# Designing a minibinder for a Skeletor protein

This site on protein Skeletor, isoforms B/C-like, from the sponge Halichondria panicea, poses a mixed chemical problem. A phenylalanine and a proline lie beside an arginine and polar backbone groups, so a binder must cover hydrophobic surface while accommodating neighbours that normally interact with water.

The target sequence, possibly one domain of the protein: MHHSQIHSNSLQPCACNRECRMYWSVFVTVLLAFSFKATNGQVEDILVGTLPNFQHGIGGQLYLRDTKTLVIENFSYDGLGVETFLYYFKPGQQAVHGQGIIIPVPGGNPADGSFVRGRRYSREQLVIDLPEGTDACDIGELTIWCRPFRTYFSSITLNHDILFEERAGPDEECLIKVRLRLVY

The starting 66-residue binder: PPPKYSEEEAEEVLEDVKGYFDLTDERVEKIRRIAKEKGLNLAYFLVMSDEAKEIIEENIKEKKQQ

Folding the sequences together gives this model.
């Protein structure tokens, strides 16, 4: 690859790139034209998996829309759980009491972000905006958690090897793998 | 899959469930006794057993009648 790492300026010592810009610009213009057309055609949410029904009629398919947004399509839940939350656990963390981090339920209880008891879902879409300071790379496991019983009604693991670009250090931006977002 | 509980965690679960449903001491002791008779971890019994659910439901019905 002859192009300097100038565009990936977060990457490399920079200096030689001034002289190479003329050649690179022509090549990049052609590539961007093709990439723009392909990208401009289709950008789809990435399927993570199906929510298993362990209790309370949980169903639906979890998608990753972007690093700040999860979507559950066809979400089903009988609404009868007590003190029930969307909890996430960090990669490598066990889903145990005291370790979960709340993601407020869209349209949930304003006081604590829990599911409203008695509110049934019948194949509805949930669009989940991750809380400030959290991105999808922070999520190893997403659960529908019942706090008093210290267990979940459903659980799904986000496979980081499939979903996210490898990061060289902890300060690097969370990036969804490029091949998952490209459309022909 | 069924949750795994330590003995300490199982006691904490029962305490949380007692507080949430305002279970009587009698019903708490019934739950303990039945779990012991069945050889089950206490929290496992609470989560997985229809019998535990029935005891909790009886408590709820009794409270509504008061």
């Amino acid at each position: 690859m002859h192009h300097s790492q100038i565009h990936s300026n977060s990457l490399q010592p920079c200096a030689c790139n001034r002289e190479c810009r003329m050649y690179w610009s022509v090549f990049v213009t052609v590539l961007l034209a093709f990439s723009f057309k392909a990208t401009n055609g289709q950008v789809e949410d990435i399927l993570v998996g199906t929510l298993p029904n362990f209790q309370h009629g949980i169903g639906g398919q979890l998608y990753l829309r972007d690093t700040k947004t999860l979507v559950i399509e066809n979400f089903s839940y009988d609404g009868l759980g007590v003190e029930t939350f969307l909890y996430y656990f960090k990669p490598g963390q066990q889903a145990v009491h005291g370790q979960g981090i709340i993601i407020p339920v869209p349209g949930g209880n304003p006081a604590d972000g829990s599911f409203v008891r008695g509110r049934r879902y019948s194949r509805e879409q949930l669009v989940i905006d991750l809380p400030e300071g959290t991105d999808a790379c922070d999520i190893g496991e997403l659960t529908i958690w019942c706090r008093p019983f210290r267990t979940y009604f459903s659980s799904i693991t986000l496979n980081h090897d499939i979903l996210f670009e490898e990061r060289a250090g902890p300060d690097e931006e969370c990036l969804i793998k490029v091949r998952l977002r490209l459309v022909y | 899959p069924p949750p795994k509980y330590s003995e300490e965690e199982a006691e904490e679960v029962l305490e949380d469930v007692k507080g949430y449903f305002d279970l009587t001491d009698e019903r708490v002791e019934k739950i303990r006794r039945i779990a012991k008779e069945k050889g089950l971890n206490l929290a496992y019994f609470l989560v997985m057993s229809d019998e535990a659910k029935e005891i909790i439901e009886e408590n709820i019905k009794e409270k509504k009648q008061q």

Initially, binder V13, V17 and F21 in helix 1 and L46 and V47 in helix 3 surround target F149, while binder E12 and D16 form salt bridges with target R150. All structures and binding outcomes here are predictions from a modelled interface, not measurements. Each variant mutates the running best binder.

## 1. E12->Q

E12->Q, in helix 1, is predicted to be neutral. Glutamine gives up the salt bridge but still rests against target R150, and binder D16 gains contact with target P148. The charge appears dispensable, and the starting design remains the running best.

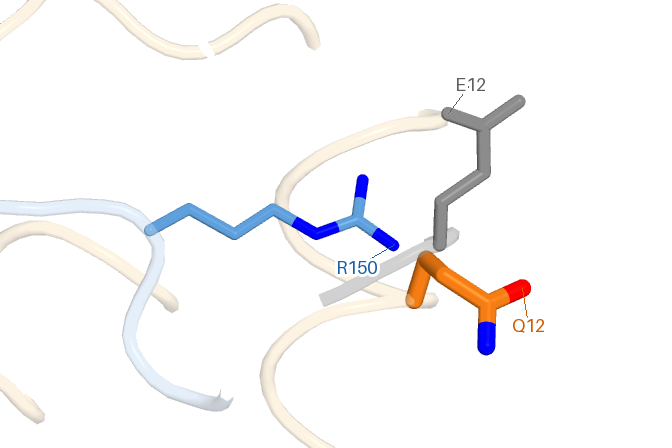
E12->Q beside target R150, with the old side chain gray, the new one orange and the target's residues blue. Dashes in these pictures mark polar contacts in a single prediction; the description keeps to bonds found in a majority of the models.

## 2. E12->K

E12->K leaves predicted affinity about the same and is not kept. Lysine also lies against target R150, and binder D16 again reaches target P148. Tolerance of a reversed charge suggests that this salt bridge contributes little overall.

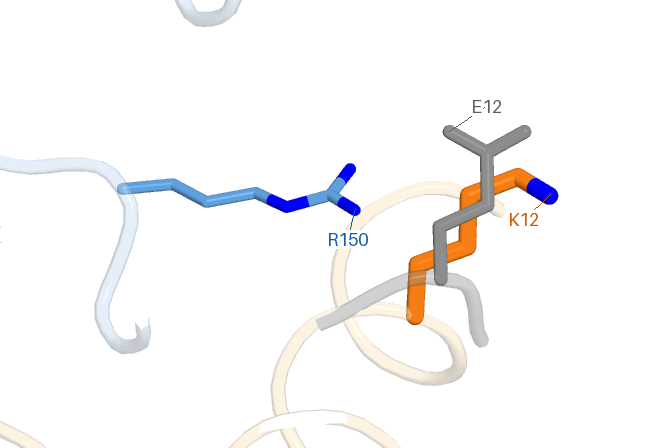
E12->K beside target R150.

## 3. L46->W

In helix 3, L46->W is predicted to be neutral. Leucine touches target F149, but the tryptophan variant cannot be placed reliably, so it is unclear whether the larger ring fits. Leucine stays.

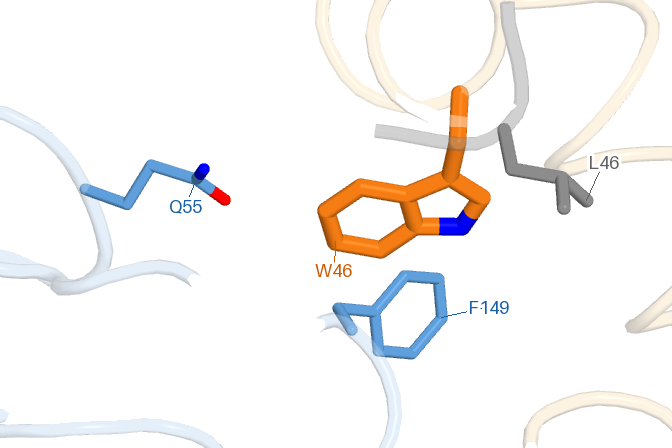
L46->W laid onto the earlier design's pose, with target Q55 and F149.

## 4. D16->N

D16->N, in helix 1, is predicted to boost binding greatly. The salt bridge to target R150 gives way to packing against target P148. In the binder's N-terminal loop, P3 gains contact with target V96 and Y152, while Y5 meets V96 and loses its hydrogen bond to the target F149 backbone.

A neutral amide is cheaper to remove from water than a carboxylate, which may suit a position beside proline. This variant becomes the running best.

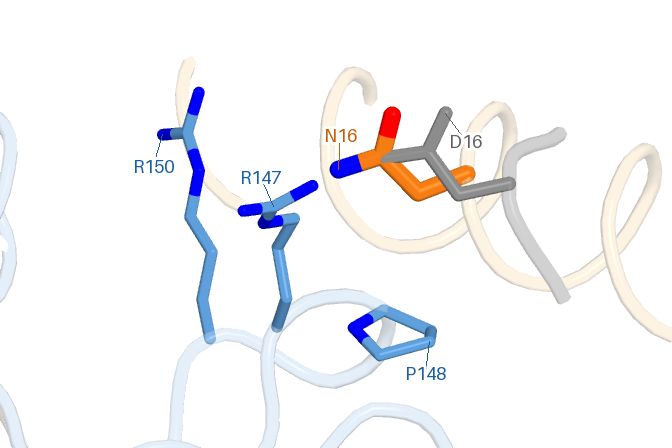
D16->N with target R147, P148 and R150.

## 5. A43->Y

With A43->Y, in helix 3, predicted affinity rises. Alanine has no consistent partner, whereas tyrosine hydrogen-bonds to target T151 and the R150 backbone, so its reach probably explains the gain. Binder N16 also exchanges packing on target P148 for a hydrogen bond to its backbone. The mutation is carried forward, although binder E9 loses a hydrogen bond to target H97 and binder E12 loses packing against R150.

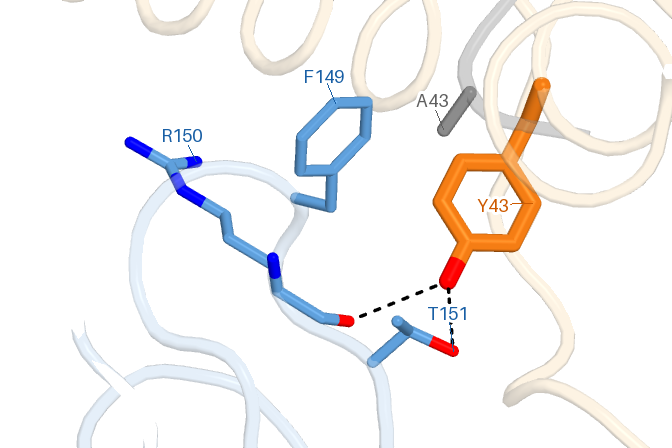
A43->Y with target F149, R150 and T151.

## 6. F21->L

F21->L, in helix 1, is predicted to be strongly deleterious. Phenylalanine spans target V82 and F149, but leucine reaches only V82, and binder Y43 loses its bond to the target R150 backbone. The broad aromatic ring seems needed to bridge the two hydrophobic residues, and it stays.

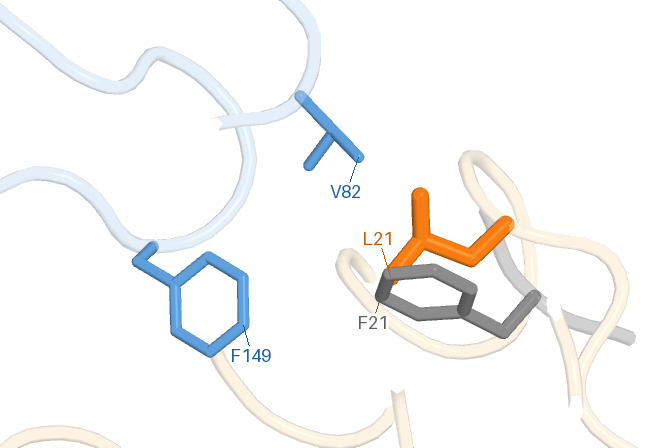
F21->L with target V82 and F149.

## 7. Y5->M

Y5->M, in the N-terminal loop, makes the design much less likely to bind, by the model. In the running best, tyrosine both touches target R150 and hydrogen-bonds to its backbone, while methionine keeps only the packing. Binder P3 also loses contact with target T151, and binder N16 its bond to target P148. The missing side-chain hydrogen-bond donor is a plausible cause.

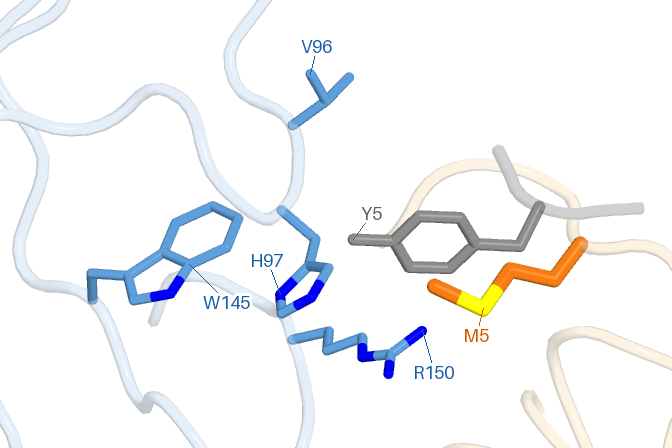
Y5->M with target V96, H97, W145 and R150.

## 8. V13->L

With V13->L, in helix 1, predicted affinity falls sharply. Both side chains contact target F149 and R150, but binder E12 loses its salt bridge and binder L46 leaves F149. A new hydrogen bond from binder K53 to target Q55 does not appear to compensate. Leucine's extra bulk may disturb the fit of its neighbours.

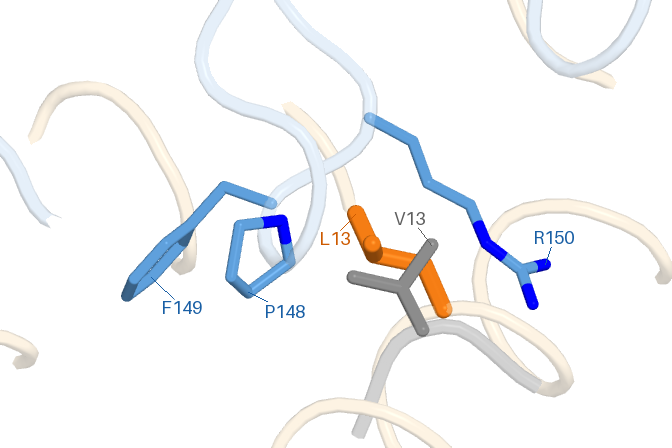
V13->L with target P148, F149 and R150.

## 9. P2->V

P2->V, in the N-terminal loop, is predicted to be neutral and is not adopted. Proline only grazes target T151 and Y152, and valine only Y152, consistent with a peripheral position. An added hydrogen bond from binder Y43 to the target F149 backbone brings no evident benefit.

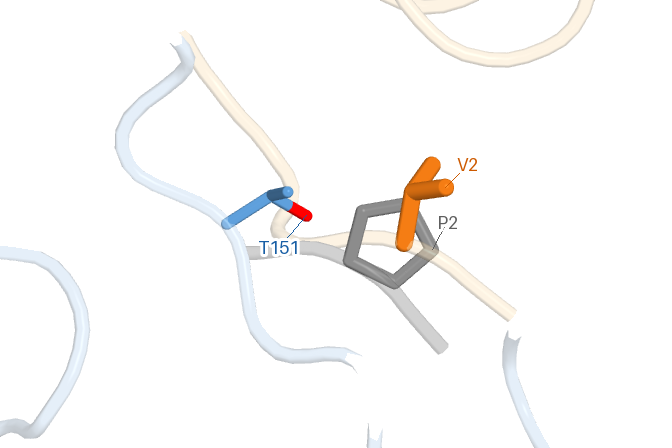
P2->V beside target T151.

## 10. E12->D

E12->D leaves predicted binding essentially unchanged. The shorter acid loses the salt bridge and just brushes target R150, while binder E9 regains its hydrogen bond to target H97. Again the ion pair looks optional, and the running best stands.

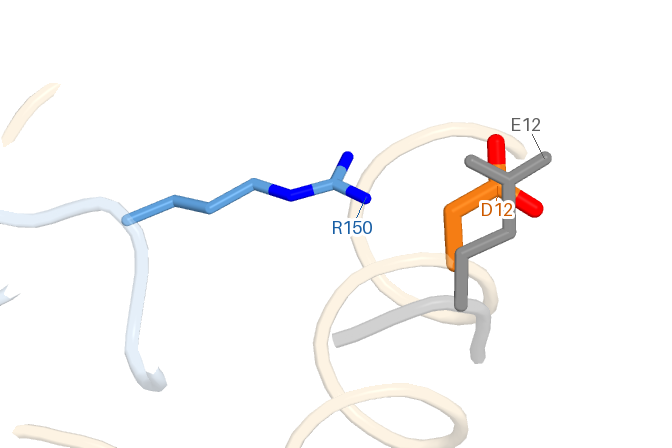
E12->D beside target R150.

## 11. V17->T

V17->T, in helix 1, is predicted to diminish binding severely. Valine sits against target F149, and threonine replaces one of its methyl groups with a hydroxyl. Burying that polar group could be costly, though the variant's pose is too uncertain to confirm this.

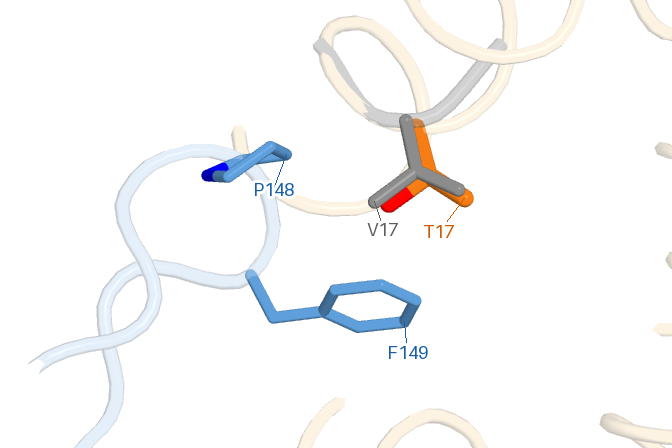
V17->T laid onto the earlier design's pose, with target P148 and F149.

## 12. Y20->R

Y20->R, in helix 1, is predicted to be highly deleterious. Tyrosine covers target V82, E83 and P148. Arginine keeps P148 and forms a salt bridge with E83, but loses V82, and the binder shifts. An ion pair seems a poor substitute for the ring's flat packing surface.

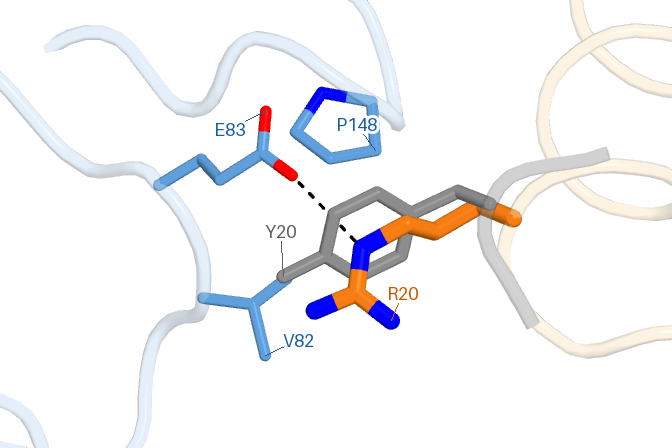
Y20->R with target V82, E83 and P148.

## 13. E12->W

After E12->W, predicted affinity falls steeply. Glutamate pairs with target R150, while the tryptophan variant has no dependable pose to interpret. Since glutamine, lysine and aspartate are tolerated, bulk or hydrophobicity is a likelier cause than the missing salt bridge.

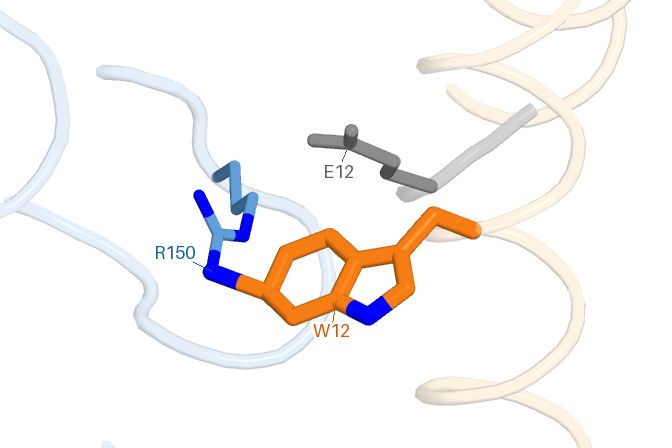
E12->W beside target R150.

## 14. L46->A

L46->A makes the design far less likely to bind, by the model. Alanine is probably too short to replace leucine against target F149, although the model settles on no clear arrangement. Alongside the neutral tryptophan result, this suggests that the position needs hydrophobic bulk.

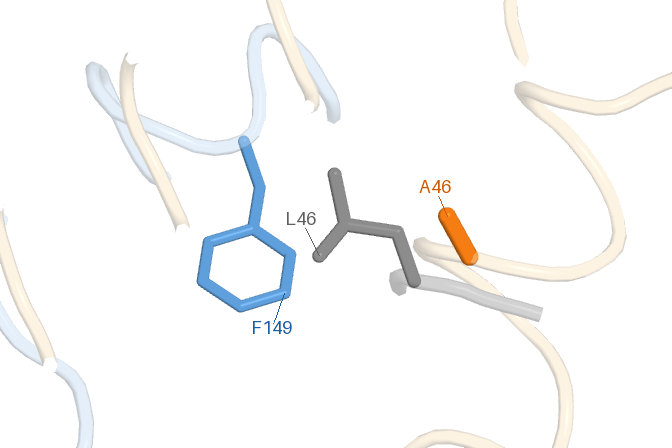
L46->A beside target F149.

## 15. Y5->R

Y5->R is predicted to be beneficial. Arginine preserves the hydrogen bond to the target R150 backbone, adds one to the target V96 backbone, and packs against V96 instead of R150. Together with the methionine result, this points to a need for a long side chain that donates hydrogen bonds. R5 joins N16 and Y43 in the running best.

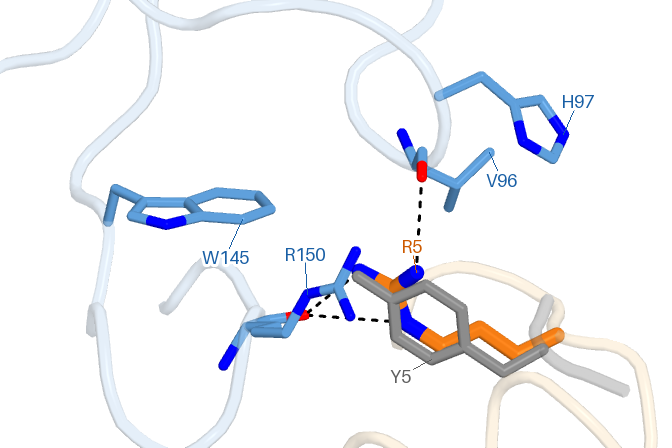
Y5->R with target V96, H97, W145 and R150.

## 16. M48->Y

M48->Y, in helix 3, is predicted to boost binding and is carried forward. Both residues lie against target Q55, so the local contact alone does not explain the gain. Elsewhere, binder P1 forms a backbone hydrogen bond to target Y152, binder P2 replaces P1 against target F54, binder N16 gains contact with target R150, and binder P3 leaves target V96. The benefit may come from these adjustments.

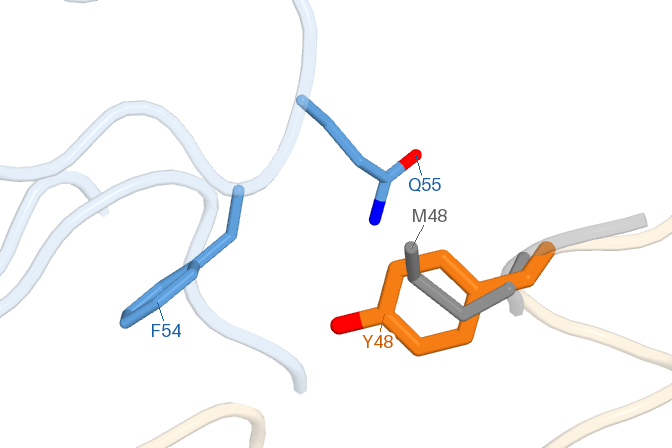
M48->Y with target F54 and Q55.

## 17. Y43->D

With Y43->D, predicted affinity falls. Aspartate finds no stable partner, forfeiting the hydrogen bonds to target R150 and T151. The binder's N-terminal prolines rearrange their contacts, its R5 loses the bond to target V96, and its V47 leaves target F149. As with alanine, insufficient reach is a likely explanation, and tyrosine stays.

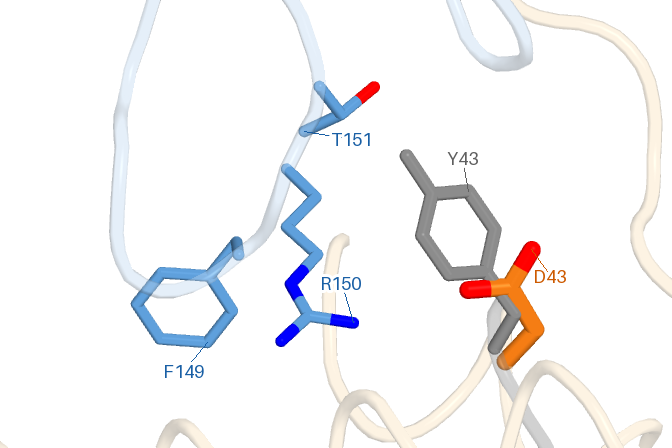
Y43->D with target F149, R150 and T151.

## 18. N16->D

N16->D is predicted to be deleterious and is not kept. Binder D16 and E12 both regain salt bridges with target R150, but the hydrogen bond to the target P148 backbone disappears. Asparagine can donate to a backbone carbonyl and charged aspartate cannot, which may contribute to the preference for the amide.

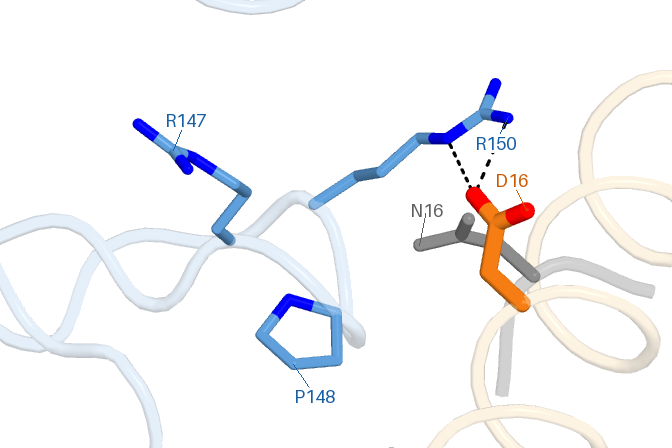
N16->D with target R147, P148 and R150.

## The resulting design and what the site favors

The best design combines Y5->R, D16->N, A43->Y and M48->Y. Its interface is modelled with confidence, and it is predicted to bind far better than the start.

Its sequence: PPPKRSEEEAEEVLENVKGYFDLTDERVEKIRRIAKEKGLNLYYFLVYSDEAKEIIEENIKEKKQQ

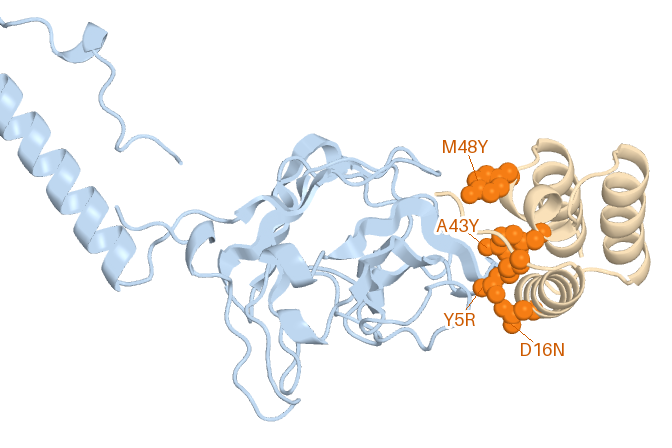
The final complex, with the target pale blue, the binder pale orange and side chains that differ from the start as orange spheres.

The predictions favor a closely fitted hydrophobic cradle for target F149, formed by binder V13, V17, F21, L46, V47 and I56. Valine suits positions 13 and 17, position 46 appears to need bulk, and aromatic rings are preferred at 21 and at 20, which covers target V82, E83 and P148.

Around this core, the model favors hydrogen-bond donors that reach the target's backbone: arginine at 5 for V96 and R150, asparagine at 16 for P148, and tyrosine at 43 for R150, with a further bond to T151. Tyrosine is also preferred at 48, beside target Q55.

The predictions argue against enlarging binder position 13, making 17 polar, shrinking 21, 43 or 46, or placing methionine at 5 or tryptophan at 12. They also discourage trading packing or backbone hydrogen bonds for salt bridges to target R150 or E83.